Mutations in a minibinder against a pyridoxamine 5'-phosphate oxidase N-terminal domain-containing protein

The surface covered by the binder spanned several strands of the target, together with neighbouring loops and helices. The 64-residue binder met it mainly through its third helix and the preceding loop. All structures and outcomes described here were computed, and none was confirmed by experiment.

Target sequence: MATYPVNPRDPDPAYLDFWRERHLCTLTTLRPDGTPHVVPVGVTYDPEAGLARVITNKSSTKVANVLAAAGPEGARAAVCQVDGRRWATLEGRACVRTEPARIAEAERRYAERYTREPSPNPSRVVIEIELTSAMGRG

Starting binder sequence: GIEFLSLNEYLEEMKGFESPLAFYQWAVKKGGELAAKADPEDPDDLDALANIAEAARIAFKLSQ

Each step mutated the best binder so far, called the working design, and was judged against it.

1. The first step combined Pro43Gln/Lys61Arg in the third helix. Pro43 had rested against target Ile55 and Tyr110, while Lys61 only grazed target Asp33. The pair was predicted to improve binding and was carried forward. Gln43 kept the proline's partners, added target Val41 and hydrogen-bonded to the backbone of target Gly42. Binder Asn51 also gained hydrogen bonds to target Thr61, though binder Leu46 lost target Val41. Arg61 made no lasting contact, so the glutamine was the likelier contributor, but it was not tested alone.

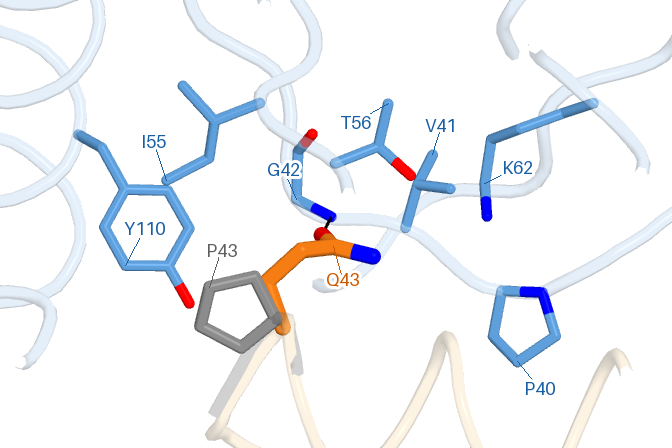
Pro43Gln near target Val41, Gly42, Ile55 and Tyr110, with the old side chain gray, the new one orange and target residues blue. Dashes in these pictures mark polar contacts in a single prediction; the text counts only contacts that most of the models share.

2. Asn51Tyr replaced an amide that hydrogen-bonded to target Thr61 and to the backbone of target Ser59 and Thr61. The calculation strongly disfavored it. Tyr51 merely lay against target Ser60, and binder Phe4 and Asp47 lost packing nearby. The ring was probably too bulky for a site suited to short hydrogen-bonding groups.

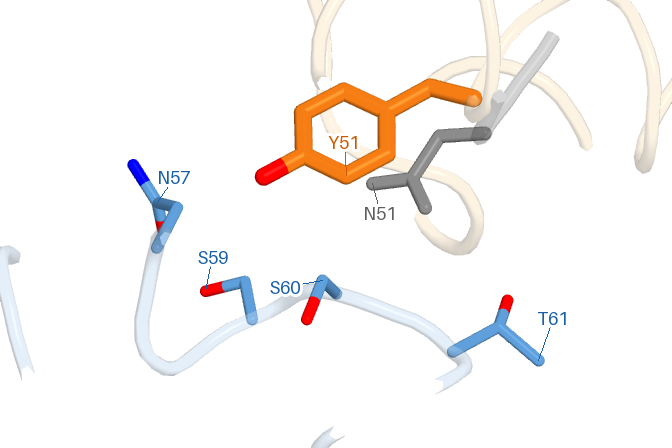
Asn51Tyr beside target Ser59, Ser60 and Thr61.

3. In Pro40Asn/Arg57His, the loop proline had scarcely reached target Leu24, and the arginine had lain against target Arg31 despite their like charges. The combination was computed to be unfavorable. Asn40 and His57 only brushed those respective partners. Lost arginine packing or a more flexible loop could have outweighed any relief of repulsion.

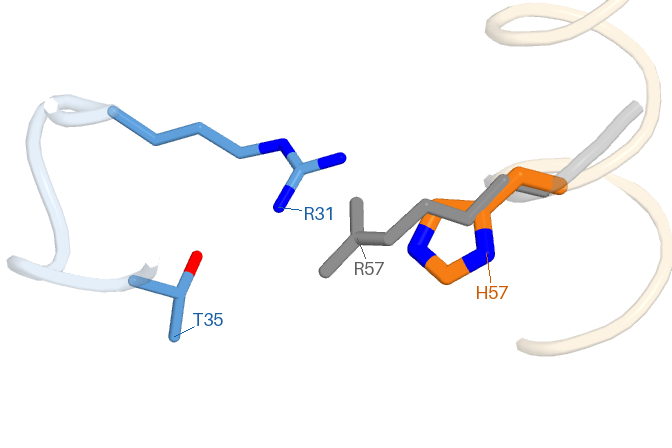
Arg57His with target Arg31 and Thr35.

4. Glu41Ile altered a loop residue whose backbone hydrogen-bonded to target Tyr110; its initial salt bridge to target Arg22 was already absent from the working design. The mutation was predicted to be helpful and was retained. Ile41 barely reached target Arg116, but binder Gln43 took over the backbone bond to Tyr110, and binder Leu46 gained packing on target Leu24. The benefit may have come indirectly, from how the loop settled.

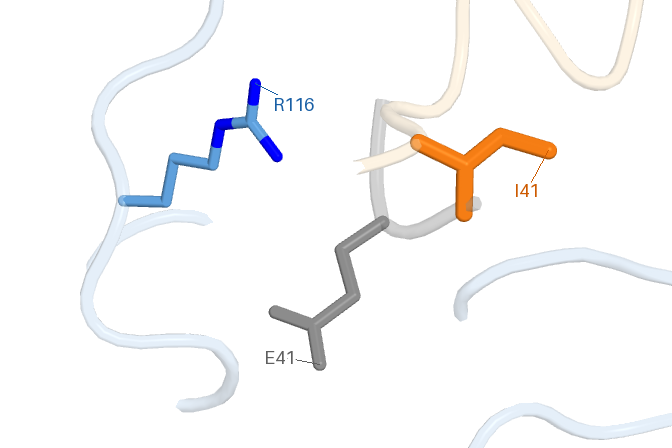
Glu41Ile near target Arg116.

5. Gln43Asn shortened a side chain that packed against target Val41, Ile55 and Tyr110 and bonded to the backbone of target Gly42. It was predicted to impair binding. Asn43 still engaged Gly42 and Ile55, adding a bond to the latter's backbone, but lost Val41 and Tyr110. Glutamine's extra methylene apparently let it combine hydrogen bonding with broader packing.

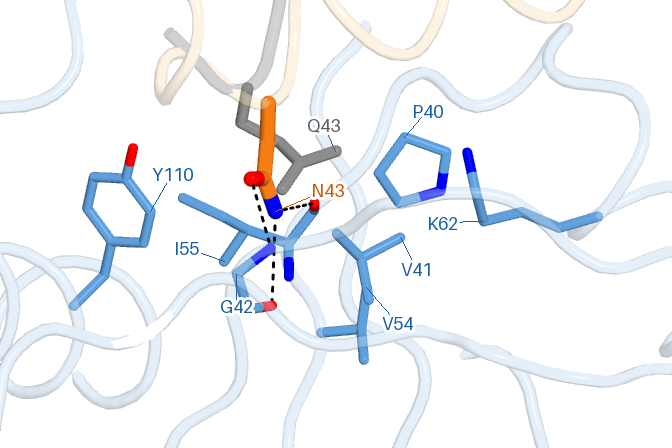
Gln43Asn among target Val41, Gly42, Ile55 and Tyr110.

6. Pro40Asp/Ala50Met changed a proline without a stable target contact and an alanine seated on target Val39. The pair was computed to be highly unfavorable. No reliable binding pose emerged, so new contacts could not be assigned. Methionine may have overfilled the space at Val39, although losing the proline could also have unsettled the loop.

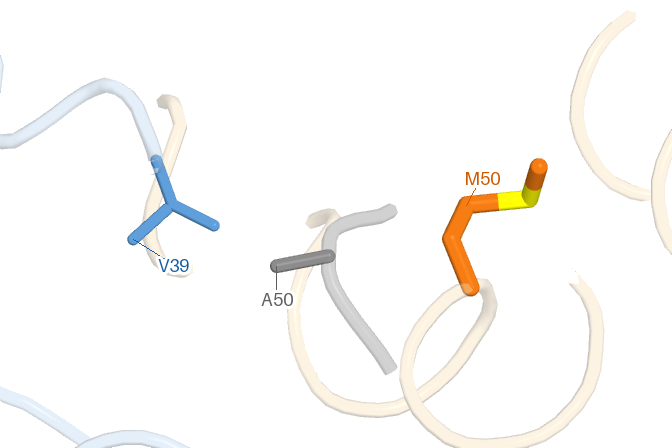
Ala50Met at target Val39, with the variant superimposed on the earlier pose.

7. Glu54Gln/Arg57Ser removed both binder charges facing target Arg31. Glu54 had formed a salt bridge with it and packed on target Thr61, and Arg57 had lain alongside it. The change was predicted to be harmless but offered no clear gain, so the working design stood. Gln54 hydrogen-bonded to Thr61, Ser57 had no steady partner, and some packing elsewhere lapsed. The new bond and reduced repulsion may have offset the lost salt bridge.

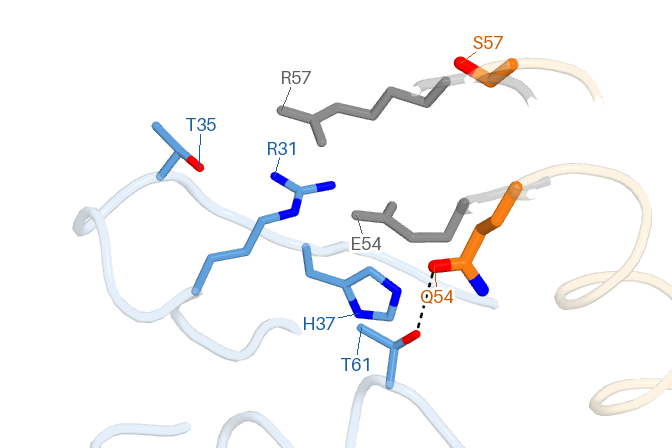
Glu54Gln/Arg57Ser with target Arg31, His37 and Thr61.

8. Asp44Leu exchanged a carboxylate that hydrogen-bonded to target Asn121 and paired with target Arg124. This mutation was predicted to impair binding severely, and the complex could not be modelled with confidence. Leucine can make neither interaction and would probably have left these polar groups unsatisfied.

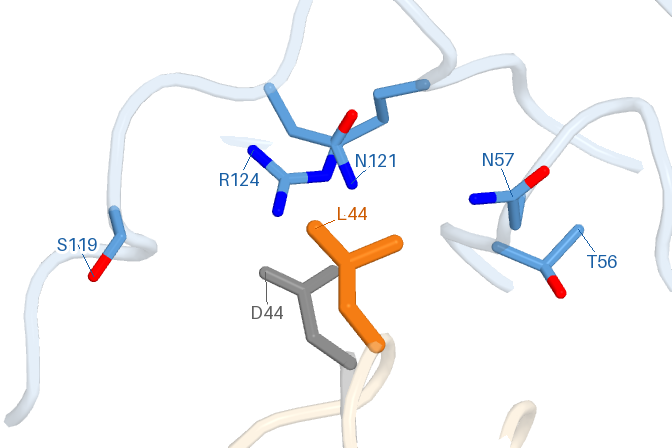
Asp44Leu near target Asn121 and Arg124, with the variant superimposed on the earlier pose.

9. With Glu54Leu, the glutamate contacting target Arg31 and Thr61 was replaced while binder Arg57 remained. The calculation disfavored this variant. Leu54 packed on target His37 instead, and binder Phe4, Leu46 and Asp47 each lost some packing. Unlike glutamine, leucine offered no hydrogen bond, and the two arginines were left without a compensating charge.

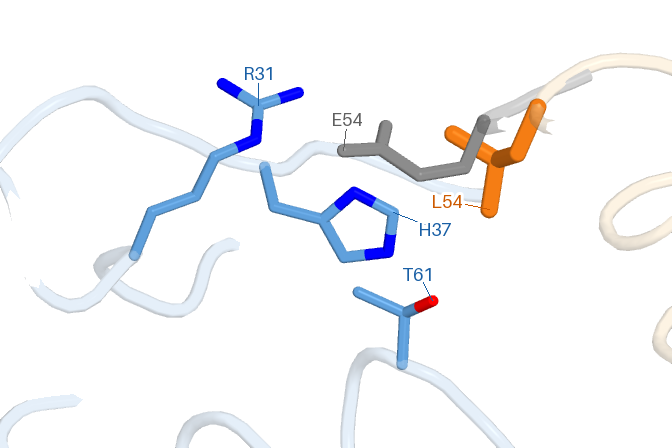
Glu54Leu among target Arg31, His37 and Thr61.

10. Glu54Ile/Arg57Ile put branched hydrocarbons in place of the glutamate's contacts with target Arg31 and Thr61 and the arginine's contact with Arg31. The pair was predicted to be very harmful. Ile54 only skimmed target His37 and Thr61, and Ile57 found no regular partner. Since glutamine and serine had been tolerated together, this patch seemed to need polarity more than charge, though isoleucine's shape may also have mattered.

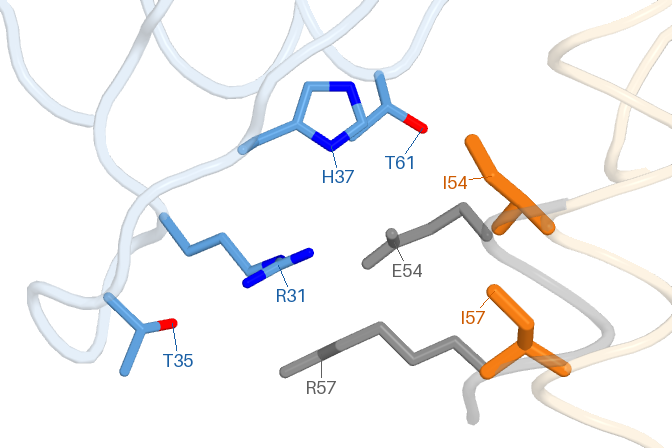
Glu54Ile/Arg57Ile with target Arg31, His37 and Thr61.

11. Ile41Trp/Ile52Ala changed one isoleucine that grazed target Arg116 and another with no consistent target contact. Favored by the calculation, the variant became the working design. Trp41 packed against target Arg22, Leu24 and Tyr114 and reclaimed the backbone bond to target Tyr110 from binder Gln43. Binder Leu46 traded target Leu24 for Val41, while Ala52 stayed out of the interface. The broad indole plausibly covered surface that isoleucine could not reach, but the two mutations were not separated.

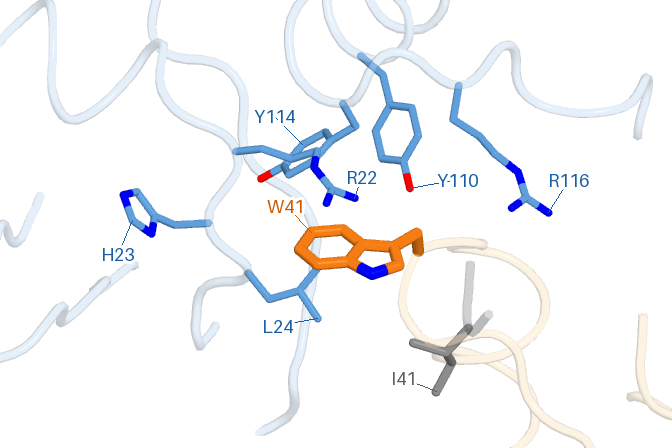
Ile41Trp among target Arg22, Leu24, Tyr110 and Tyr114, with the old binder superimposed on the new pose.

12. Leu7Ala/Asp42Ser trimmed two lightly engaged residues: Leu7, in the first helix, brushed target Ser59 and Thr61, and Asp42 brushed target Tyr110 and Arg116. The calculation strongly disfavored the result. Ala7 lost touch with the target and Ser42 only grazed Tyr110, while binder Phe4 lost its packing and binder Asn51 a hydrogen bond. The direct contacts hardly explained so large an effect; either original residue may have supported its neighbours.

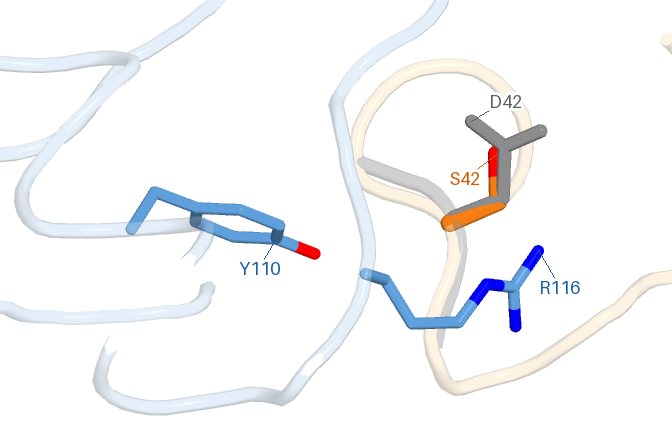
Asp42Ser near target Tyr110 and Arg116.

13. Phe4Gln/Leu7Ile involved the ring packed against target Asn57 and Ser59 and the leucine at the fringe of target Ser59 and Thr61. Together the mutations were predicted to impair binding. Gln4 barely met Asn57, Ile7 barely met Thr61, and binder Asn51 lost its bonds to Thr61. These hydrophobic residues may have braced this edge of the interface.

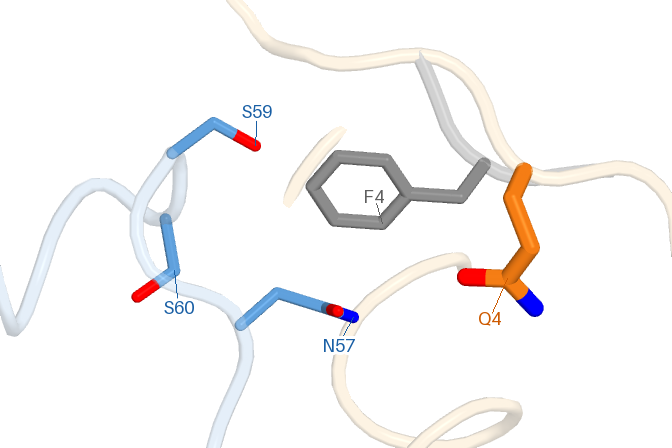
Phe4Gln beside target Asn57, Ser59 and Ser60.

14. Phe4Ser removed the same ring from target Asn57 and Ser59, leaving binder Leu7 intact. It was computed to be unfavorable. Ser4 held no contact, and binder Asn51 again lost its bonds to target Thr61. This isolated a contribution from phenylalanine, probably through both direct packing and support of the adjacent hydrogen bonds.

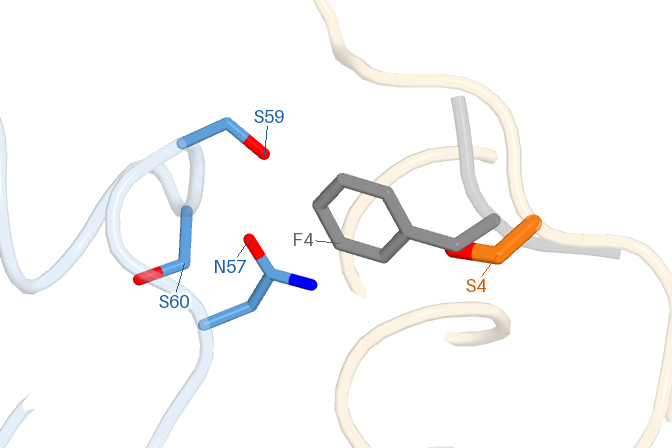
Phe4Ser beside target Asn57, Ser59 and Ser60.

15. Asp39Gln/Trp41Gln replaced the aspartate paired with target Arg116 and the tryptophan lying on target Arg22, Leu24 and Tyr114. A large loss of binding was predicted. Gln39 had no stable partner, Gln41 made only a backbone hydrogen bond to Arg116, and binder Leu46 lost target Val41. Salt bridge and aromatic packing vanished together, so their shares remained unknown.

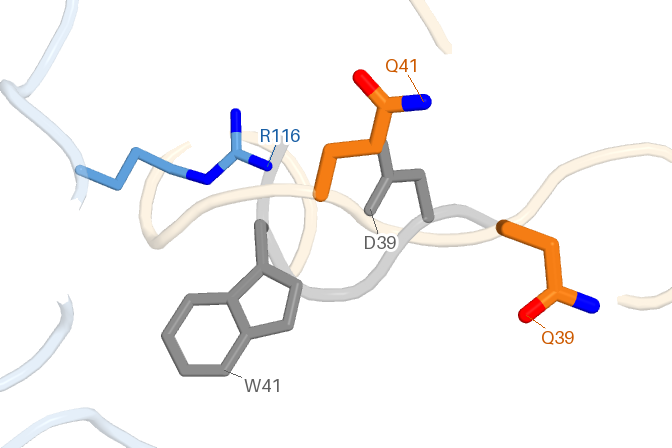
Asp39Gln/Trp41Gln near target Arg116, with the old binder superimposed on the new pose.

16. Asp44Tyr placed a phenol where the carboxylate had engaged target Asn121 and Arg124. It was predicted to be very harmful. Tyr44 made only glancing contact with target Asn57 and Asn121. Taken with the leucine result, this suggested that the site called for a compact, negatively charged group, for which a hydroxyl on a large ring was no substitute.

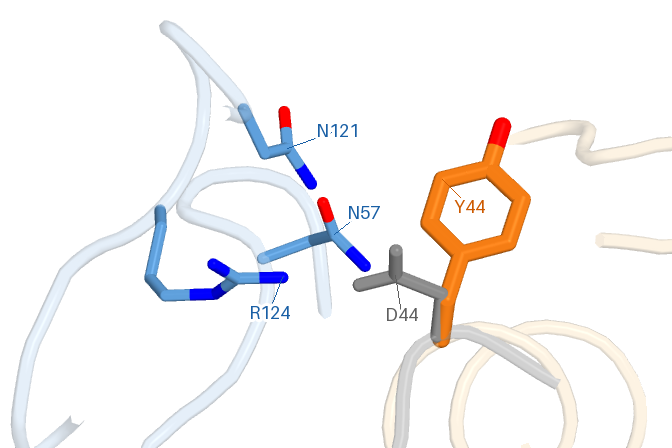
Asp44Tyr with target Asn57, Asn121 and Arg124.

The best design was the one from step 11, which carried Glu41Trp/Pro43Gln/Ile52Ala/Lys61Arg relative to the start. It was predicted to bind far better than the starting binder, with a confidently modelled interface.

Final binder sequence: GIEFLSLNEYLEEMKGFESPLAFYQWAVKKGGELAAKADPWDQDDLDALANAAEAARIAFRLSQ

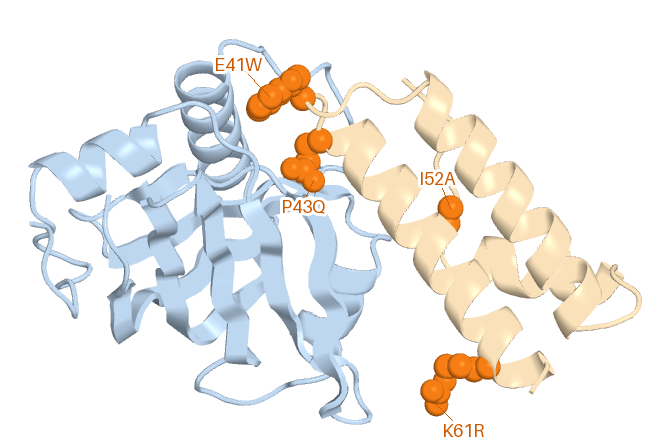
The final complex, with the target pale blue, the binder pale orange and the side chains that differ from the start as orange spheres.

For this target, the predictions favored aspartate at binder position 44 against target Asn121 and Arg124, and glutamine at 43, long enough to reach target Gly42 while packing on Ile55 and Tyr110. Binder Asn51 suited the target's Ser59 and Thr61, with binder Phe4 packed nearby. They also favored a large hydrophobic residue at 41, best represented by tryptophan over target Arg22, Leu24 and Tyr114, and a polar residue at 54 near target Arg31 and Thr61.

Binder Asp47, bonded to target Thr56, Asn57 and Lys62, and binder Leu46, on target Pro40 and Val41, also carried the modelled interface but were never varied. The case for keeping binder Leu7, Asp39, Pro40, Asp42 and the small Ala50 rested only on paired mutations. The changes to avoid, as computed, were bulky replacements at 44 or 51, a shorter amide at 43, aliphatic residues at 54 and loss of the ring at 4.